The starting design is a nanobody of 119 residues with no well-defined predicted position on its target, a putative alpha-glucosidase from Phytophthora. All structures and binding effects here are computed, not measured.

Target sequence: MPVHMRGGTILAMHQPALTTTSARLTPFDILVALSYTGDASGELFLDDGETINPNATIVSFTASVGMFKCTAVQNHYVDAHTSLVNKVIVLGVTSSPSRVSLGFISNYDSDTQRLEIDLTSANQTIDTDFSIIWE

Starting nanobody: EVQLVESGGGLVQPGGSLRLSCAASGRAFSRLVMGWFRQAPGQEREFVALILSKSGSTDYSDSAKGRFTISRDNAKNTVYLQMNSLKPEDTGVYFCAATDDFLLEFDYWGQGTQVTVSS

A model of the two together, with the target as the first chain:
Amino acid sequence: MPVHMRGGTILAMHQPALTTTSARLTPFDILVALSYTGDASGELFLDDGETINPNATIVSFTASVGMFKCTAVQNHYVDAHTSLVNKVIVLGVTSSPSRVSLGFISNYDSDTQRLEIDLTSANQTIDTDFSIIWE
Amino acid sequence: EVQLVESGGGLVQPGGSLRLSCAASGRAFSRLVMGWFRQAPGQEREFVALILSKSGSTDYSDSAKGRFTISRDNAKNTVYLQMNSLKPEDTGVYFCAATDDFLLEFDYWGQGTQVTVSS
Repeated sequence: MPVHMRGGTILAMHQPALTTTSARLTPFDILVALSYTGDASGELFLDDGETINPNATIVSFTASVGMFKCTAVQNHYVDAHTSLVNKVIVLGVTSSPSRVSLGFISNYDSDTQRLEIDLTSANQTIDTDFSIIWE
Repeated sequence: EVQLVESGGGLVQPGGSLRLSCAASGRAFSRLVMGWFRQAPGQEREFVALILSKSGSTDYSDSAKGRFTISRDNAKNTVYLQMNSLKPEDTGVYFCAATDDFLLEFDYWGQGTQVTVSS
């Protein structure tokens, strides 16, 4: 896999689909790369592809050791309301967590320090404020 | 059952500092998420800060960021709120709260301590 993330960043990506239009409708995977100090941040800009400033949704992501937060900073794009979060993947998790506050832990790999939290049963939209705690 | 007792409130000038303490009694303090909330007269109780049990990670309201610091001392079963650069709008009753629920629905509450910021 040729993709590398910088520490301290959060990236939200649509799941793959057969068309570009269909890809806009797929759930998001959120990748969190914790820095050496255990922090990360990122943003997601959602609109209909038209350049109308009042019709955009801006979502802010922050993370720290054991915590991920999603905050809708601006929520004017109606179609963002149907975009679900499929999973959250956290890199730099140094010990195996035993529980999580939203969704469930679907995988933890100690060699790569990669935690995978499955949100498919939570019906969590990307444009709604939410948080995930693990420990 | 957990009982929470706040202390350290008082009258302070704008720009001043105050340190609140919350002593917890009962079992399993080290497993509790601890938080501070405040309530001004005629207002709803609002979140100020929290600190997680295991990681010690913290979260703050927008009004508290950069001015307030939550910390905990598990050996003393105590959580603290250091409040710097106080403003008149920080006036209110400050409540210590605790939960062992990851949904962050705080179950245990102290009686509160008054903080007044005025000239």

Each round makes one or more changes to the working design, the best binder so far. CDR1, CDR2 and CDR3 are the nanobody's three variable loops.

Is binding gained or reduced with D59Q?

Prediction: Reduced. The change replaces a negative side chain in CDR2 with a longer, neutral amide. Neither version can be placed reliably on the target, so contacts cannot explain the drop. D59 stays.

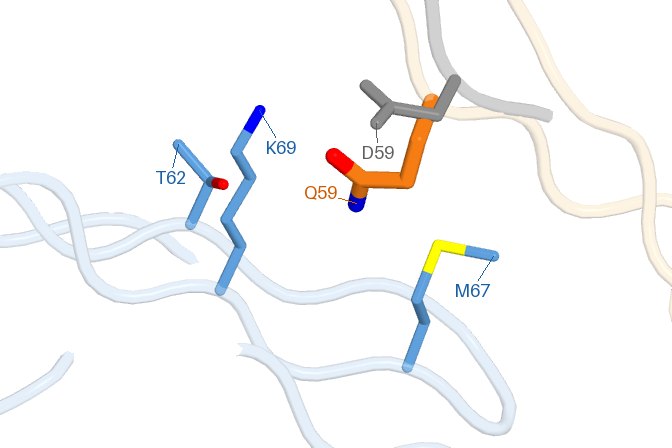
D59Q with target T62, M67 and K69; close-ups show the old side chain in gray, the new one in orange and target residues in blue. In every panel, a dashed line is a polar contact in that particular model; the description keeps to bonds found in a majority of the models.

Could F102L boost the binder's affinity for the target?

Prediction: Yes, it likely boosts binding greatly. The nanobody now takes up a defined position, with L102 of CDR3 resting against target R99, V100, S101, I133 and E135. Leucine is hydrophobic like phenylalanine but smaller, and it may fit this patch more easily than a rigid ring. F102L enters the working design.

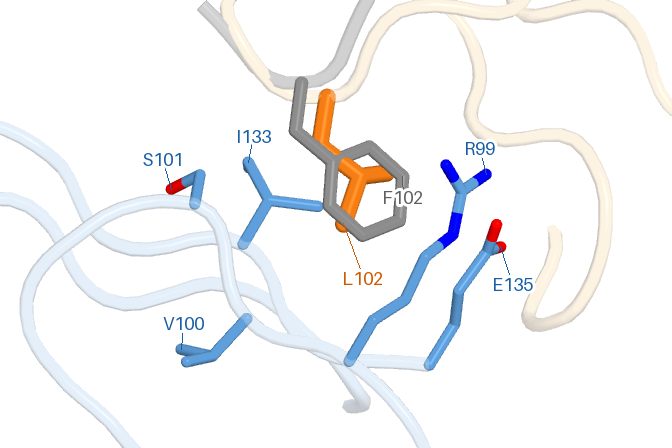
F102L with target R99, V100, S101, I133 and E135.

Relative to the working design, is the T58L variant a tighter or a looser binder?

Prediction: Looser. Either side chain at this CDR2 position only grazes target M67, but in the variant, neighbouring D59 no longer lies against target K69. The bulkier leucine may shift this stretch of the binder. T58 stays.

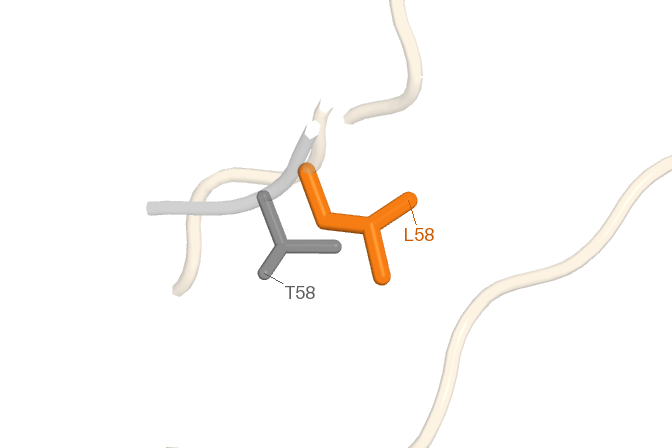
T58L, with no target residue close enough to draw.

Would S57H hurt how this binder sticks to the target?

Prediction: Yes, it is expected to hurt badly. S57 in CDR2 hydrogen-bonds to target S64 and to the backbone of V65. With histidine, the binder has no dependable placement. The ring is probably too large to make the close approach that serine's hydroxyl allows, and the change is dropped.

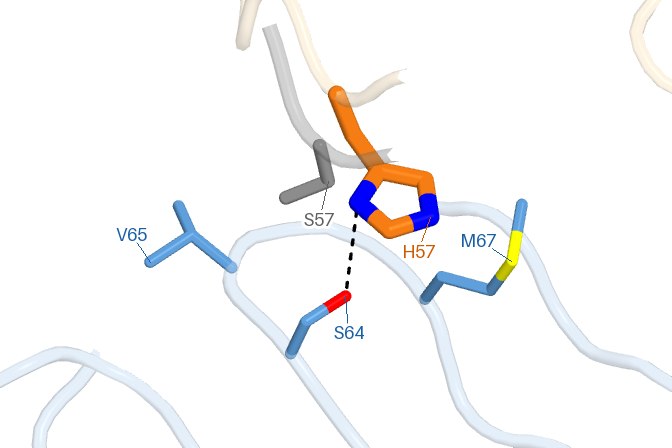
S57H with target S64, V65 and M67.

Does the L50M+S55D variant gain or lose affinity compared with the working design?

Prediction: It loses a great deal of modelled affinity, along with its defined position. In CDR2, L50 only brushes target M67, while S55 sits against target V65 and hydrogen-bonds to its backbone. A charged aspartate may suit that backbone poorly, but the two changes cannot be judged separately. Neither is kept.

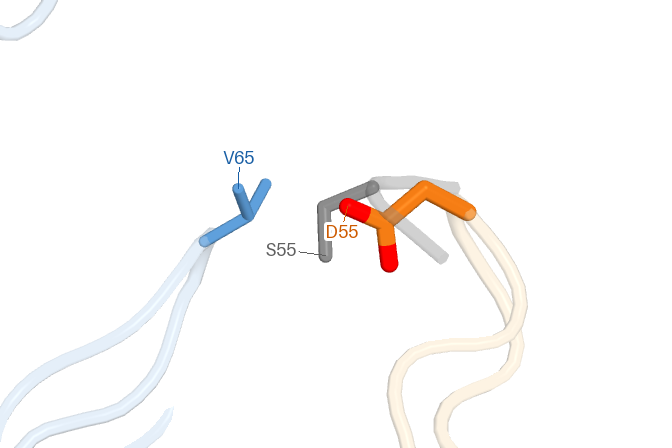
S55D with target V65.

Is this binder improved by K54R+S57R?

Prediction: It appears not; computed binding worsens sharply. In the working design's CDR2, K54 leans on target E135 and S57 bonds to target S64 and V65. The variant finds no clear binding position. Arginine preserves the charge at 54, so crowding at 57 is a plausible cause, as with histidine, though K54R may contribute. Both are discarded.

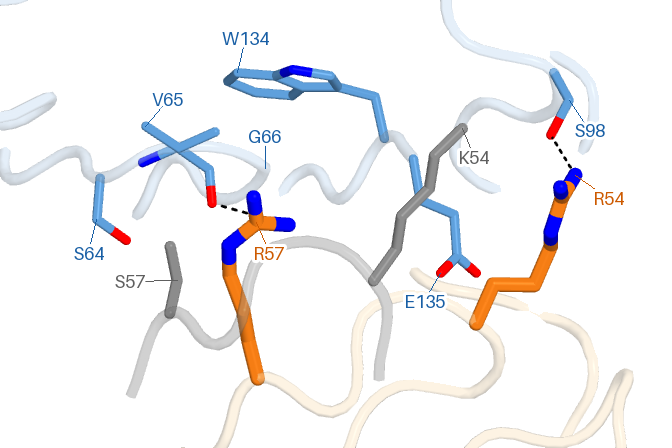
K54R+S57R with target S64, V65, G66, S98, W134 and E135.

Is binding gained or reduced with E105N?

Prediction: Gained. Neither residue at this CDR3 position keeps steady contact with the target, yet binder L52 picks up a contact with target G66. The effect seems indirect: removing a negative charge may let the loops settle differently. E105N joins F102L in the working design.

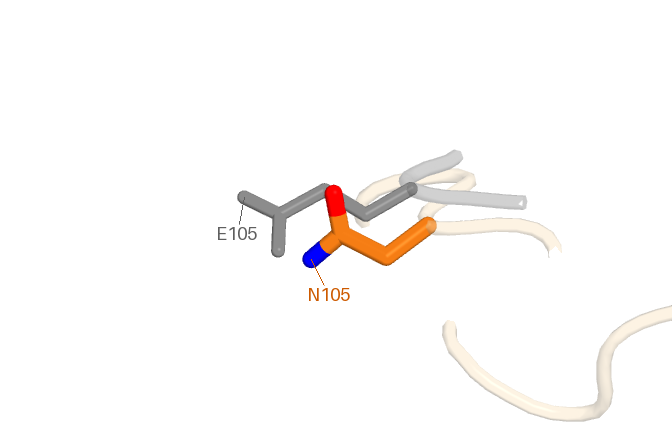
E105N, with no target residue near enough to show.

Could L102F strengthen binding to the target?

Prediction: No, it is expected to weaken binding greatly. The restored phenylalanine touches the same target residues as leucine and also reaches W134. Elsewhere, however, binder L52 leaves target G66, S53 loses its hydrogen bond to target E135, and the backbone of D100 loses its bond to target R99. The ring seems to make room for itself at the expense of both loops. L102 stays.

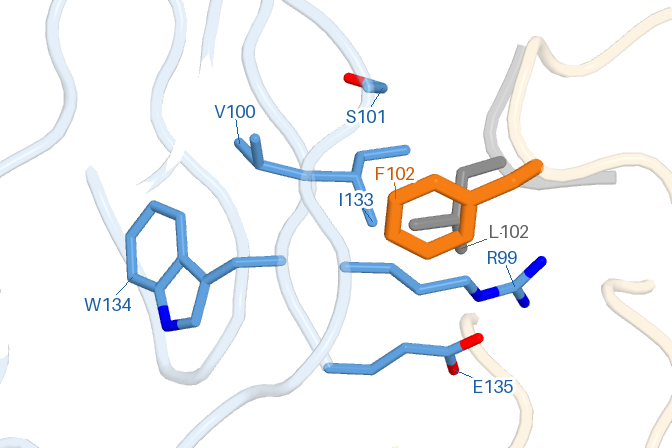
L102F with target R99, V100, S101, I133, W134 and E135.

Relative to the working design, does the S57F variant bind more tightly or more loosely?

Prediction: Far more loosely. Phenylalanine has no hydroxyl to replace serine's hydrogen bonds to target S64 and the V65 backbone, and the model no longer places the binder with confidence. Every larger residue tried here has accompanied a steep decline, which suggests a need for a small polar side chain. S57 stays.

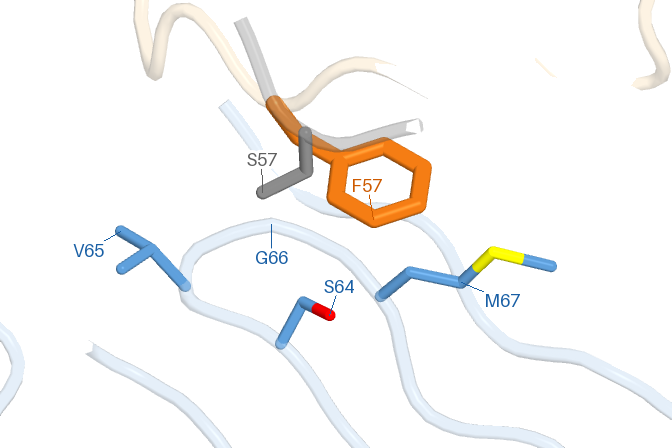
S57F with target S64, V65, G66 and M67.

Would S55L+L102F hurt the binder's hold on the target?

Prediction: Yes, it is predicted to hurt severely, leaving the binding position uncertain. S55L removes the hydroxyl at a site that bonds to the target's V65 backbone, while L102F returns the ring to the patch around target I133. Because L102F is already very costly alone, the part played by S55L is unknown. Neither is carried forward.

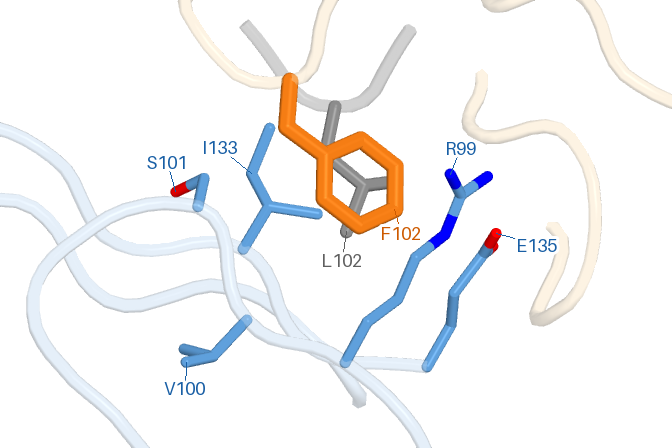
L102F with target R99, V100, S101, I133 and E135.

Does the S53E+D100Y variant gain or lose affinity?

Prediction: It loses affinity in the model. S53 in CDR2 hydrogen-bonds to target E135, whereas E53 makes no lasting contact, perhaps because the two glutamates repel. In CDR3, Y100 keeps the bond to target R99, which uses the binder's backbone. The contacts point toward S53E, without isolating it. Both are dropped.

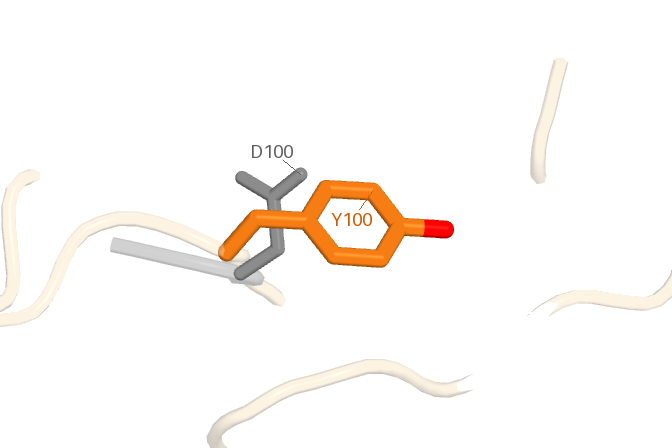
D100Y, with no target residue within drawing range.

Is this binder improved by L52M+L104G?

Prediction: It appears not; predicted binding falls steeply. L52 in CDR2 nestles against target G66, M67 and I133, and L104 in CDR3 also meets I133. The variant has no settled position. Methionine alters the shape at 52, and glycine removes a side chain and loosens the backbone, so either could disrupt this hydrophobic cluster. Both leucines stay.

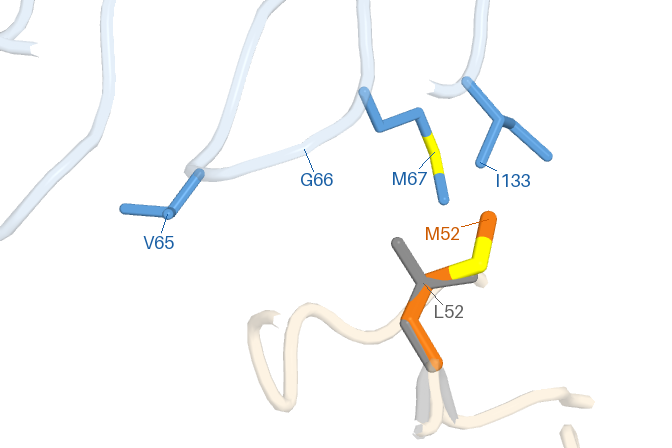
L52M, laid onto the earlier design's pose, with target V65, G66, M67 and I133.

Is binding gained or reduced with V33I+L103N?

Prediction: Gained. Position 33 in CDR1 has no consistent target contact before or after. In CDR3, L103 lies against target S101, while N103 only skims it. These contacts do not explain the gain. Isoleucine might support the loops from within, or asparagine might suit a partly exposed site. Both changes enter the working design.

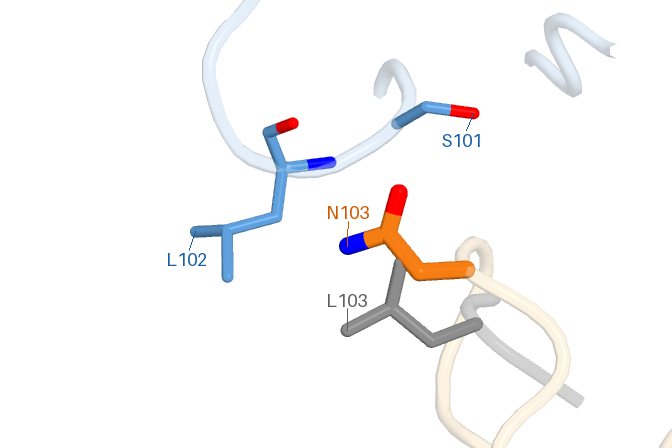
L103N with the target's S101 and L102.

Could D59Y boost affinity for the target?

Prediction: No, it is expected to reduce binding greatly. Binder D59 rests against target M67 and K69 and forms a salt bridge with K69. Tyrosine keeps the M67 contact but offers K69 only a hydrogen bond. Binder L52 also loses touch with M67, although S53 and K54 gain backbone hydrogen bonds to target E135. The lost charge pairing and packing probably outweigh the new bonds. D59 stays.

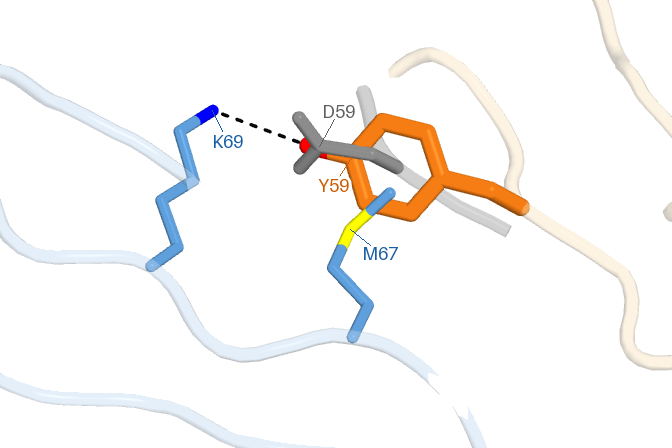
D59Y with target M67 and K69.

Relative to the working design, is the L32Y variant a tighter or a looser binder?

Prediction: Neither; computed affinity is about the same. This CDR1 position does not steadily engage the target as leucine or as tyrosine, which may be why the ring is tolerated. The working design keeps L32.

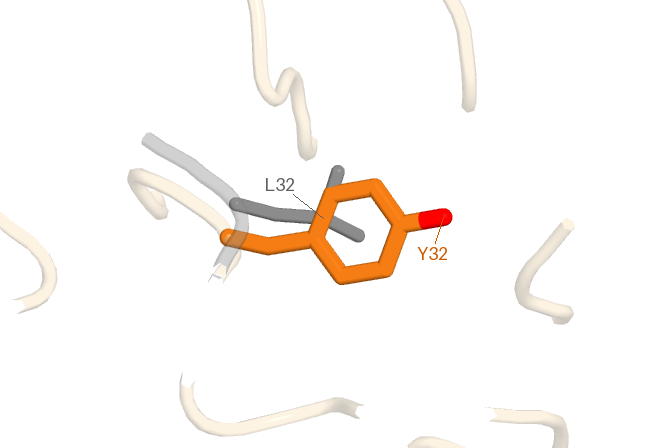
L32Y, with no target residue close enough to appear.

Would N103S hurt how this binder sticks to the target?

Prediction: No, likely no real effect. Asparagine and serine both make only glancing contact with target S101, so these two polar residues seem interchangeable at this CDR3 position. N103 stays.

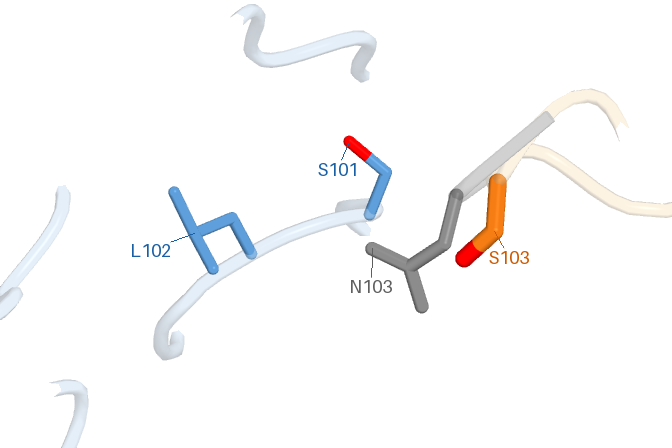
N103S with the target's S101 and L102.

The best design overall carries V33I+F102L+L103N+E105N. It is predicted to bind far better than the starting nanobody, with moderate confidence in the modelled interface.

Final nanobody: EVQLVESGGGLVQPGGSLRLSCAASGRAFSRLIMGWFRQAPGQEREFVALILSKSGSTDYSDSAKGRFTISRDNAKNTVYLQMNSLKPEDTGVYFCAATDDLNLNFDYWGQGTQVTVSS

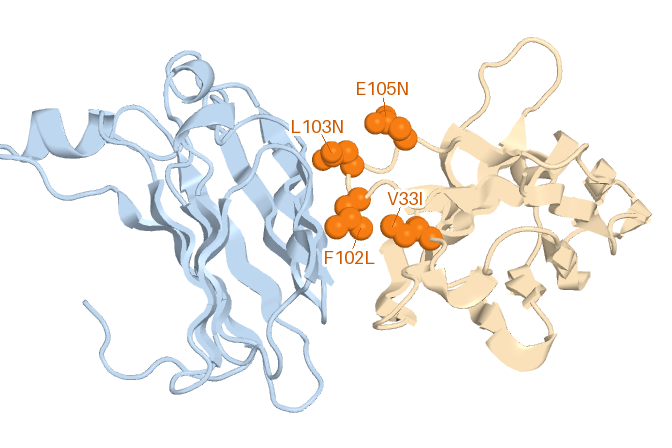
The final complex, with the target in pale blue, the binder in pale orange and the side chains that differ from the start as orange spheres.

The predictions favor a binder that uses CDR2 and CDR3 to cover three stretches of the target, mostly strand with some loop: S64 to K69, R99 to S101, and I133 to E135. Binder leucines supply the hydrophobic contact, with L52, L102 and L104 converging on target I133. The clearest preference is for leucine over phenylalanine at 102.

Around these leucines, the models favor small hydrogen-bonding side chains: S53 for target E135, S55 for the target's V65 backbone, and S57 for that backbone and target S64. They also favor a negative charge at 59, opposite target K69. Binder K54 adds contact with target E135, and position 100 holds target R99 through its backbone. Outside the main contacts, they favor N105 over glutamate and I33 together with a polar residue at 103, while 32 accepts leucine or tyrosine.

The predictions argue against a ring at 102, bulk at 57, leucine at 58 and loss of the charge at 59. With less certainty, since those changes come in pairs, they also argue against replacing the serines at 53 and 55 or the leucines at 52 and 104.